Interviewer: The target is the molybdopterin synthase sulfur carrier subunit from the Bacteroidota/Chlorobiota group, with this sequence: MATIQIPTPLRKYTNQQSKIEVQENNVEKAIQQLVSEYPEIKENLLDENGNIRSYINVFVGDNNIKSLDKEQTVIKEHDLVNIVPAIAGGSHYYQPCIEC

The starting design is a 94-residue minibinder: SERERLRKQLLEEIQNLIIFVNMEVEAGGLSEKKGEKLLKVLKKAQKKFGKSADKKAARIFIEEFEKLLPEFEGEELIRAMMRSIIKKLRKLAQ

Folding the sequences together gives this model.
């Protein structure tokens, strides 16, 4: 099993859990399992097409999946999947203007 | 050039960690003291690598971040991001 680690501001959507065990073998399926178990986190992680939102960084261990196979990145037993939002806001949908 | 690409990727990761540290402090997931300590190093690195991809500077910041890692024991998301930054710095130091 691999483990998804939930950042503090999203734990309100996972019943205050910081770690969620997953039995899937890639990032896409692991996130789908997380959303299935905790539907309230979906709008923070996935767009309407089921793709990971562009402002969500996902790491497998120390590697951002952008430098790997993205959503198809293989997850091995013992891997840590880190969900790291790159944008902070009051509702997670609201993006502050960083360059203003 | 490949070094410029690495420098820009490093700056992006530094900015992402700055944002995440501030987010964790605001949410109560990280103490202000720990947050300020890491932000100080991150902002110095951001300023330095905004100008150049100097090998000597890369080696200095590798040591700075490695010195901080033990202080963030239990902060696994932050540690993963710090290690990703260290990997980019190691490539620049080569």
């Amino acid at each position: 099993m691999a483990t998804i680690q939930i950042p503090t501001p999203l734990r309100k959507y996972t019943n205050q859990q910081s770690k969620i065990e997953v039995q899937e073998n890639n990032v896409e399926k692991a996130i789908q399992q997380l959303v299935s178990e905790y539907p309230e986190i979906k709008e923070n992680l996935l767009d309407e097409n089921g793709n990971i939102r562009s402002y969500i960084n996902v790491f497998v261990g120390d590697n951002n999946i952008k430098s790997l196979d993205k959503e198809q990145t293989v997850i091995k037993e013992h891997d840590l999947v880190n969900i790291v939002p790159a944008i902070a806001g009051g509702s997670h949908y609201y993006q502050p203007c960083i360059e203003c | 050039s490949e070094r410029e690409r690495l420098r820009k990727q490093l700056l992006e990761e530094i900015q992402n960690l700055i944002i995440f540290v501030n987010m964790e402090v605001e949410a109560g997931g990280l103490s202000e003291k720990k947050g300020e300590k890491l932000l100080k190093v991150l902002k110095k690195a951001q300023k330095k690598f905004g100008k150049s991809a100097d090998k000597k500077a890369a080696r200095i910041f590798i040591e700075e971040f490695e010195k901080l890692l033990p202080e963030f024991e239990g902060e696994e998301l932050i540690r993963a991001m710090m290690r990703s930054i260290i990997k980019k710095l190691r490539k620049l130091a080569q």

How does it sit?

Designer: Every structure and outcome here is computed; none comes from measurement. Binder helix 1 lays I19, F20, M23 and A27 over a largely nonpolar patch that includes target P7, P9 and V84 to A86, while binder E24 hydrogen-bonds to target T8. From binder helix 4, E76 meets target Q5, L77 meets Q5, P7 and N82, and M81 covers F59 and V84. Further along, binder R83 rests on target D62, and binder K87 hydrogen-bonds to target N63.

Interviewer: Is it correct to say that the L77K candidate outperforms the starting design?

Designer: No, it is predicted to bind far worse. Leucine fits against target Q5, P7 and N82, whereas lysine leaves no reliable binding pose. A charge is probably costly in that sheltered spot.

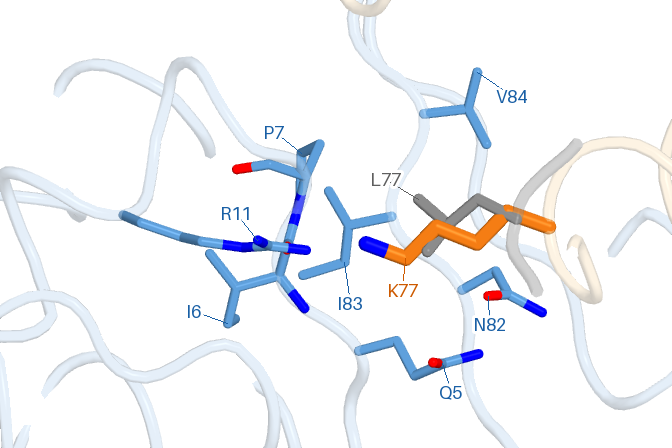
L77K near target Q5, P7 and N82, with the old side chain gray, the new one orange and target residues blue. The close-ups each come from a single predicted structure, whose polar contacts are dashed; the text counts only contacts that most of the models share.

Interviewer: How do E24R and A27Q together alter the interaction?

Designer: It is greatly diminished in the prediction. Binder E24 hydrogen-bonds to target T8, including its backbone, and little A27 nestles against target T8 and P9. The variant has no dependable placement. Arginine cannot accept those bonds and glutamine needs more room, so either could be responsible.

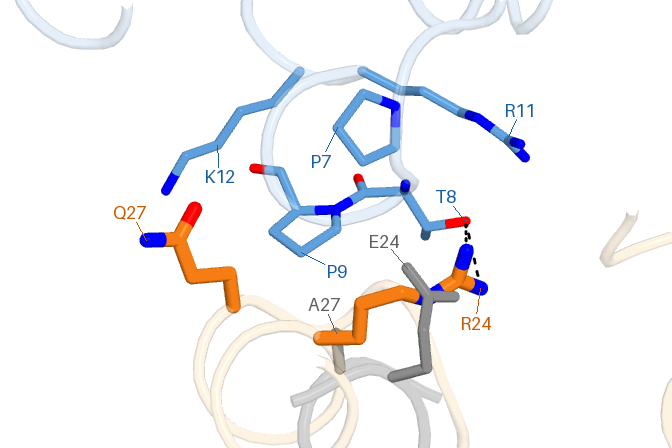
E24R and A27Q beside target T8 and P9.

Interviewer: Characterise the outcome of M23H.

Designer: Impaired binding, as modelled. The flexible methionine on helix 1 lies across target P9, P85 and A88. With histidine the docking becomes uncertain, perhaps because a stiff, polar ring follows that surface poorly.

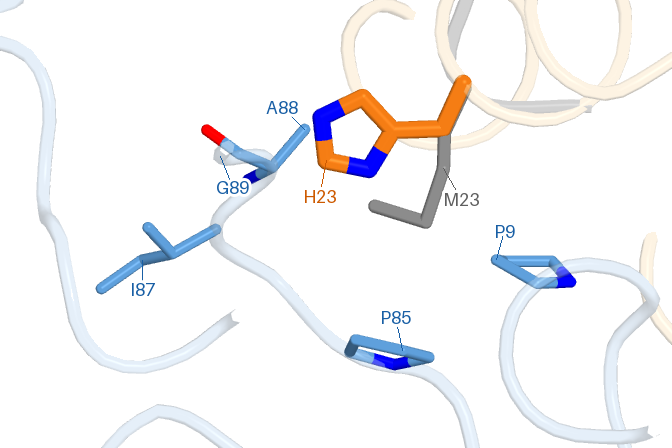
M23H laid onto the earlier design's pose, near target P9, P85 and A88.

Interviewer: Is binding gained or reduced with M81Q?

Designer: Gained, by a large predicted margin, and this becomes the working design. Glutamine touches target F59 and V84 just as methionine does, so the contacts don't explain the gain. It keeps a similar reach while adding a polar tip.

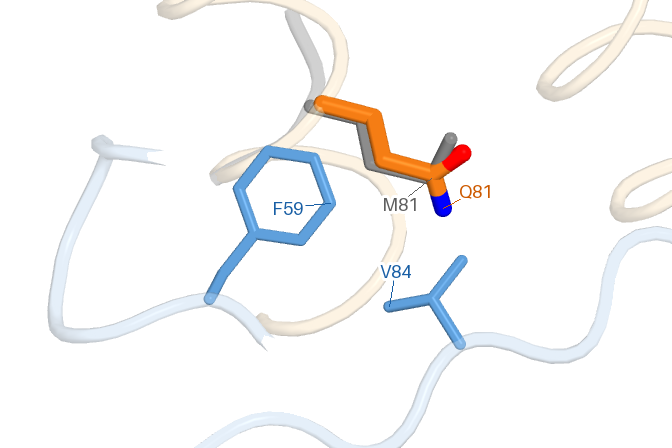
M81Q against target F59 and V84.

Interviewer: Can I order Q81I without worrying about losing binding?

Designer: No, binding is expected to drop. Isoleucine still meets target F59 and V84, and a salt bridge appears between binder E12 and target K66. Since both methionine and isoleucine trail glutamine, a greasier side chain seems no advantage here. Q81 stays.

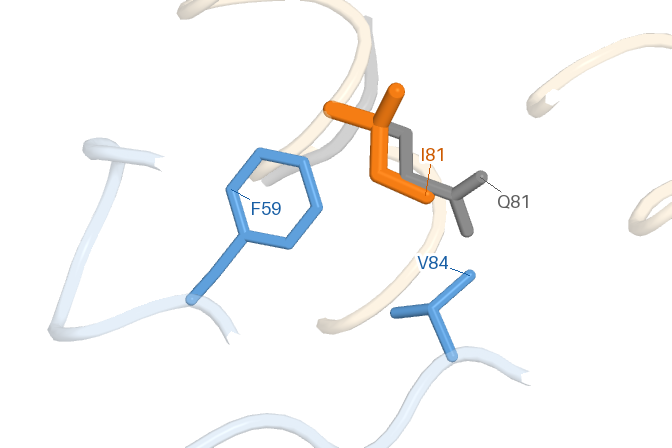
Q81I next to target F59 and V84.

Interviewer: I need a binder at least as good as the working design. Does K87E clear that bar?

Designer: No, it is predicted to fall far short. The lysine's hydrogen bond to target N63 disappears, and glutamate finds no lasting partner. Its negative charge may also be repelled by target D62.

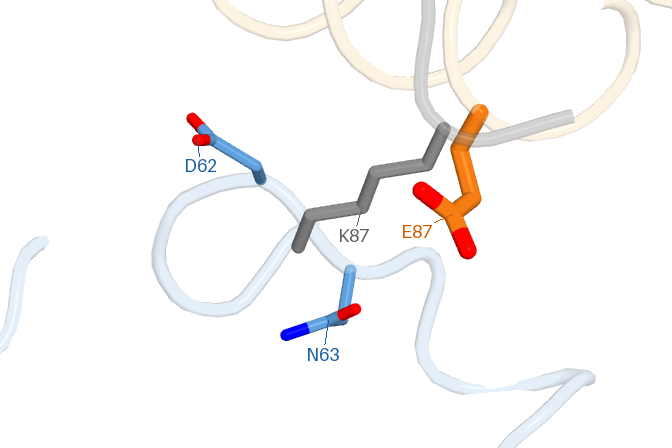
K87E near target D62 and N63.

Interviewer: Would it be correct to say that E76I with R79L outperforms the working design?

Designer: Correct, it does in the prediction, and both mutations are carried forward. Binder E76 only grazes target Q5 in the working design, while isoleucine settles against it. Binder position 79 makes no sustained contact either way. Better packing at 76 is plausible, but neither mutation is tested alone.

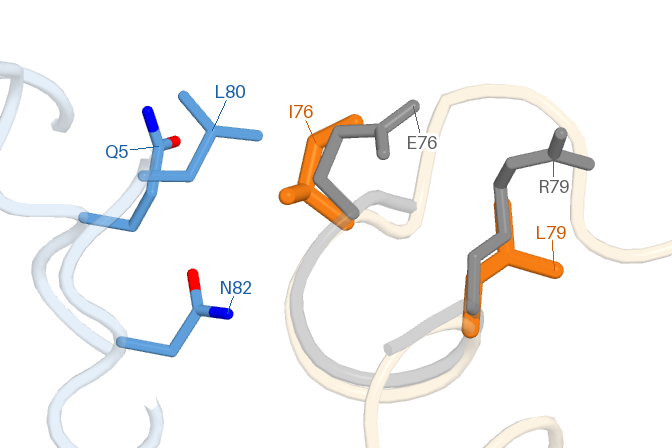
E76I and R79L, with target Q5, L80 and N82.

Interviewer: What do F20L and A27S do to the interaction?

Designer: They diminish it sharply, by the modelling, and leave no convincing pose. Binder F20 spans target P7, V84 and P85, which a smaller leucine may cover incompletely. Serine also brings a hydroxyl to where alanine touches target T8 and P9. The two effects can't be separated.

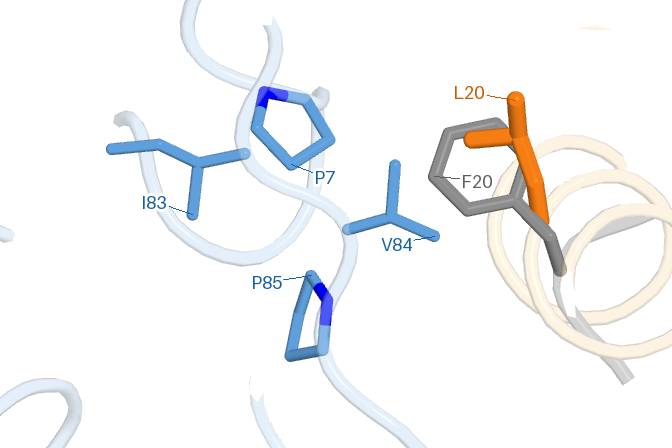
F20L among target P7, V84 and P85.

Interviewer: How would you characterise E12S, F20K and R83F combined?

Designer: Severely impaired predicted binding, without a settled pose. Binder E12 only brushes target K66, but F20 is central and R83 lies against target D62. I suspect the lysine, a charge on a nonpolar patch, though losing arginine beside an aspartate could contribute.

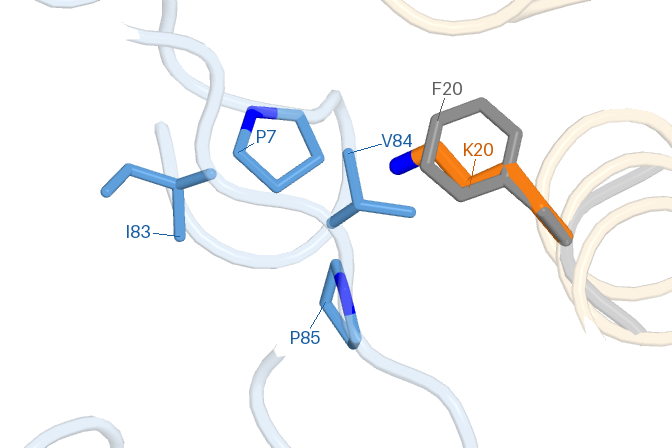
F20K laid onto the earlier design's pose, near target P7, V84 and P85.

Interviewer: Does Q81E gain binding or reduce it?

Designer: It reduces it greatly in the model, and no trustworthy complex emerges. Glutamate has almost the shape of glutamine, which points to the cost of placing a charge against target F59 and V84. This position seems to welcome polarity provided it is neutral.

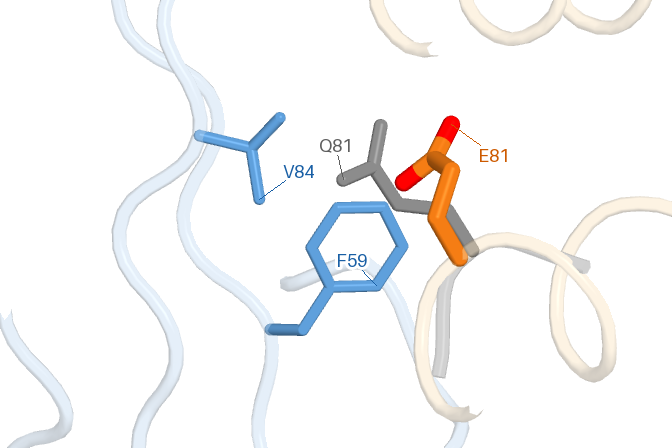
Q81E beside target F59 and V84.

Interviewer: Could I order I19L without fear of losing binding?

Designer: Yes, predicted binding holds steady. Isoleucine touches target I87 in the working design; leucine instead reaches target A86, Y93 and Y94, and binder N16 gains a hydrogen bond to the backbone of target I87. The exchange brings no clear benefit, so I19 remains.

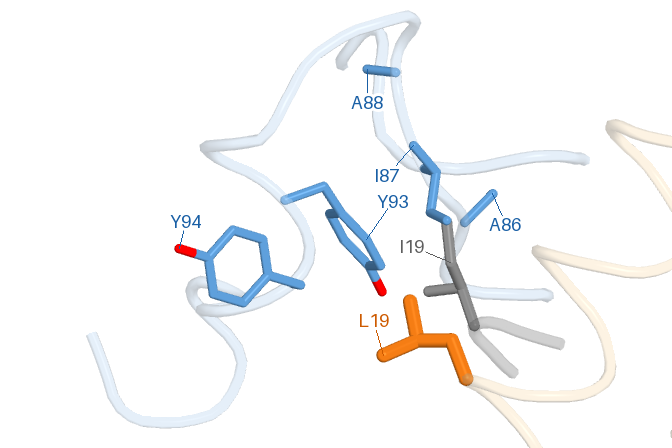
I19L with target A86, I87, Y93 and Y94.

Interviewer: Does a candidate with N16Q, E24L and A27Y at least match the working design?

Designer: No, its computed binding is far weaker, with no secure placement. Binder N16 normally rests on target A86. Leucine cannot make E24's hydrogen bonds to target T8, and tyrosine probably crowds target T8 and P9, where alanine fits. Any of the three could contribute.

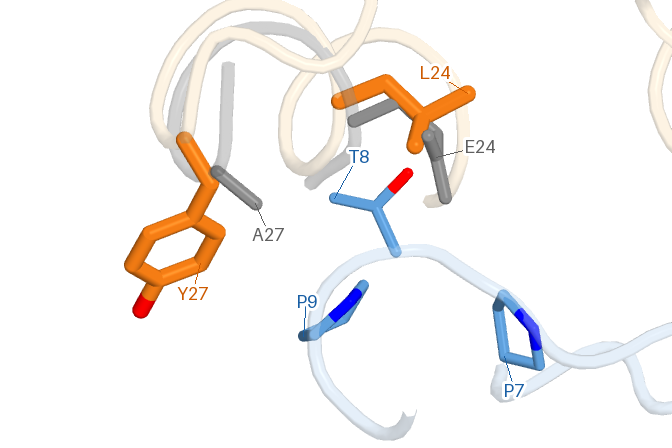
A27Y and E24L laid onto the earlier design's pose, by target P7, T8 and P9.

Interviewer: Is it correct that I19L, E32P and P70K together outperform the working design?

Designer: Correct, as predicted, and all three join it. Leucine now covers target A86, I87 and A88, where isoleucine meets only I87. Binder positions 32 and 70, in helices 2 and 3, keep no regular contact with the target before or after. Since I19L alone is neutral, they may act through the binder's own fold, but that is an inference.

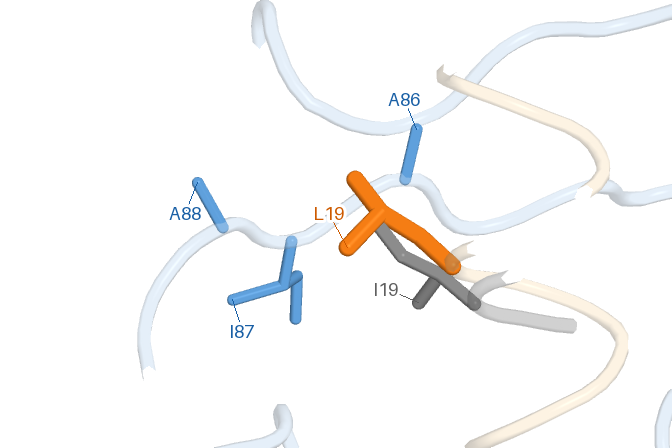
I19L against target A86, I87 and A88.

Interviewer: State how R83W alters the interaction.

Designer: The modelled interaction is diminished. Tryptophan still lies against target D62, and binder K87 picks up a salt bridge with that aspartate. Even so, a neutral ring probably partners an acidic residue less well than arginine does, and R83 is retained.

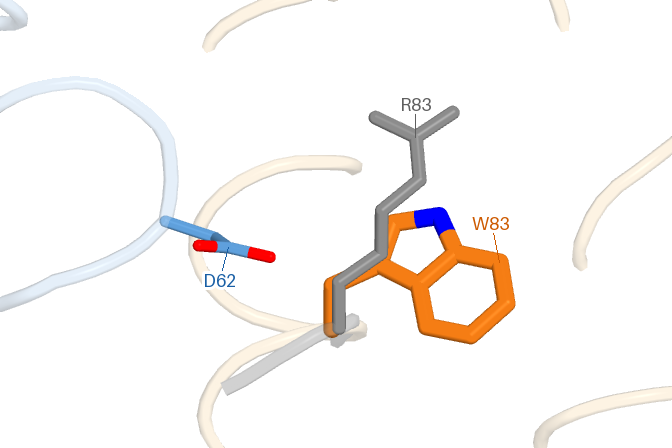
R83W beside target D62.

Interviewer: Characterise the outcome of N16Y with K87Y.

Designer: Binding is heavily impaired in the prediction, and the pose is unresolved. Two bulky rings replace binder N16, which rests on target A86, and binder K87, which hydrogen-bonds to target N63. Crowding or the lost bond could explain it; this pair doesn't tell us which.

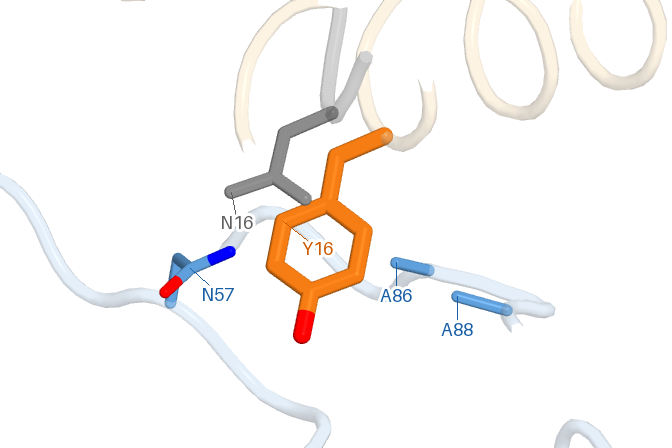
N16Y near target N57, A86 and A88.

Interviewer: With L77K on the present working design, is binding gained or reduced?

Designer: Reduced, and the predicted loss is again large. Leucine's fit against target Q5, P7 and N82 gives way to no dependable pose. The same result on two backgrounds strengthens the inference that this site needs to be nonpolar.

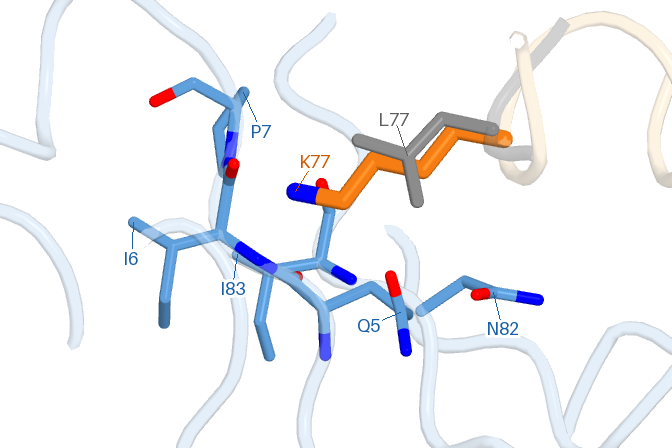
L77K laid onto the earlier design's pose, near target Q5, P7 and N82.

Interviewer: Can I order L19F without risking binding?

Designer: Yes, binding is expected to improve, and F19 enters the working design. Leucine touches target A86, I87 and A88. Phenylalanine keeps the first two and trades A88 for target P85 and Y94, while binder N16 gains a hydrogen bond to the backbone of target I87. The broader ring probably bridges this nonpolar stretch better than either aliphatic residue.

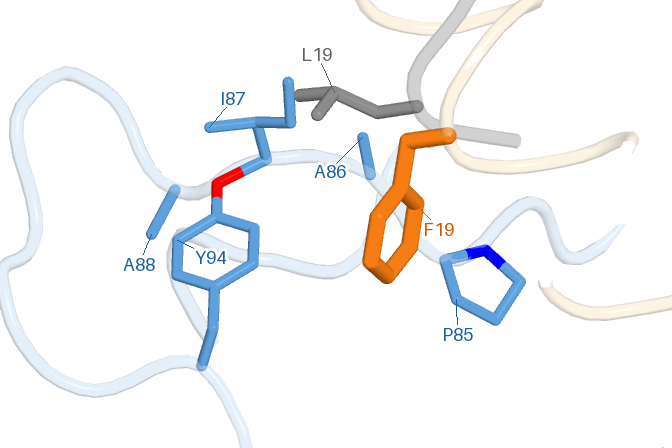
L19F among target P85, A86, I87 and Y94.

Interviewer: I still need something as good as the working design. Does K87Q clear that bar?

Designer: Yes, it roughly matches it in predicted binding, though K87 is kept. Glutamine only skims target D62 and N63, without lysine's hydrogen bond to N63. That bond therefore looks dispensable, suggesting that the earlier loss with glutamate owes more to negative charge.

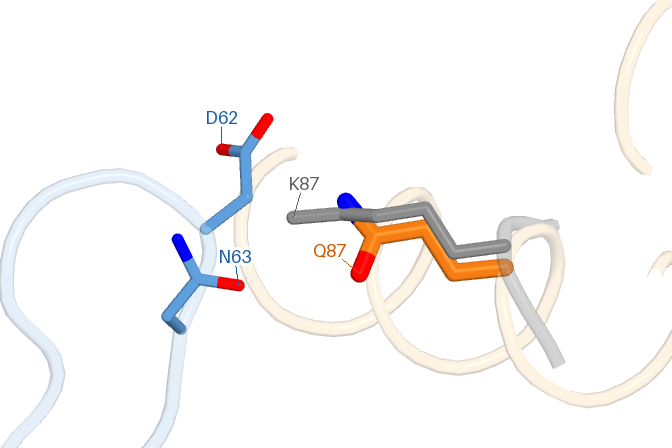
K87Q near target D62 and N63.

Interviewer: Is it correct to say that S84R outperforms the working design?

Designer: No, it is predicted to do far worse. Serine hardly reaches target F59 and D62, whereas arginine presses on both and hydrogen-bonds to the backbone of D62. But binder L77 loses its contact with target Q5, and binder K87 its bond to target N63. The long side chain may lever helix 4 out of position, so S84 stays.

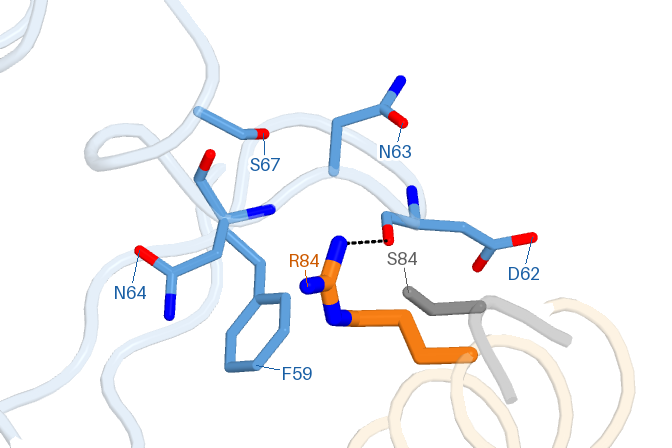
S84R with target F59, D62 and N63.

Interviewer: Which design comes out best overall?

Designer: The one carrying I19F, E32P, P70K, E76I, R79L and M81Q relative to the start. It is predicted to bind far better than the starting design, with a confidently modelled interface. Its sequence is: SERERLRKQLLEEIQNLIFFVNMEVEAGGLSPKKGEKLLKVLKKAQKKFGKSADKKAARIFIEEFEKLLKEFEGEILILAQMRSIIKKLRKLAQ

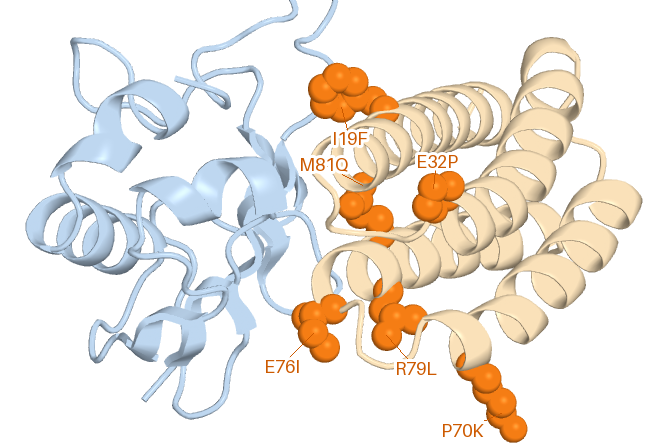
The final complex, with the target pale blue, the binder pale orange and side chains that differ from the start as orange spheres.

Interviewer: What does this target want from a binder?

Designer: On helix 1, the predictions favor a broad nonpolar face: F19 over target P85 to I87 and Y94, F20 over target P7, V84 and P85, and flexible M23 on target P9 and P85. Around it, binder N16 bonds to the backbone of target I87, binder E24 bonds to target T8, and A27 fits closely beside T8 and P9. The evidence for keeping 16, 20, 24 and 27 comes only from combined mutations, so their individual importance is less certain.

On helix 4, they favor leucine at 77, neutral, polar glutamine at 81 against target F59 and V84, and arginine at 83, which forms a salt bridge with target D62 in the final model. Isoleucine at 76 belongs to a favorable pair, and either lysine or glutamine serves at 87.

They disfavor lysine at 77, glutamate at 81 or 87, histidine at 23, and bulky replacements such as tryptophan at 83 or arginine at 84. New contacts alone do not ensure better predicted binding, particularly when existing ones are lost.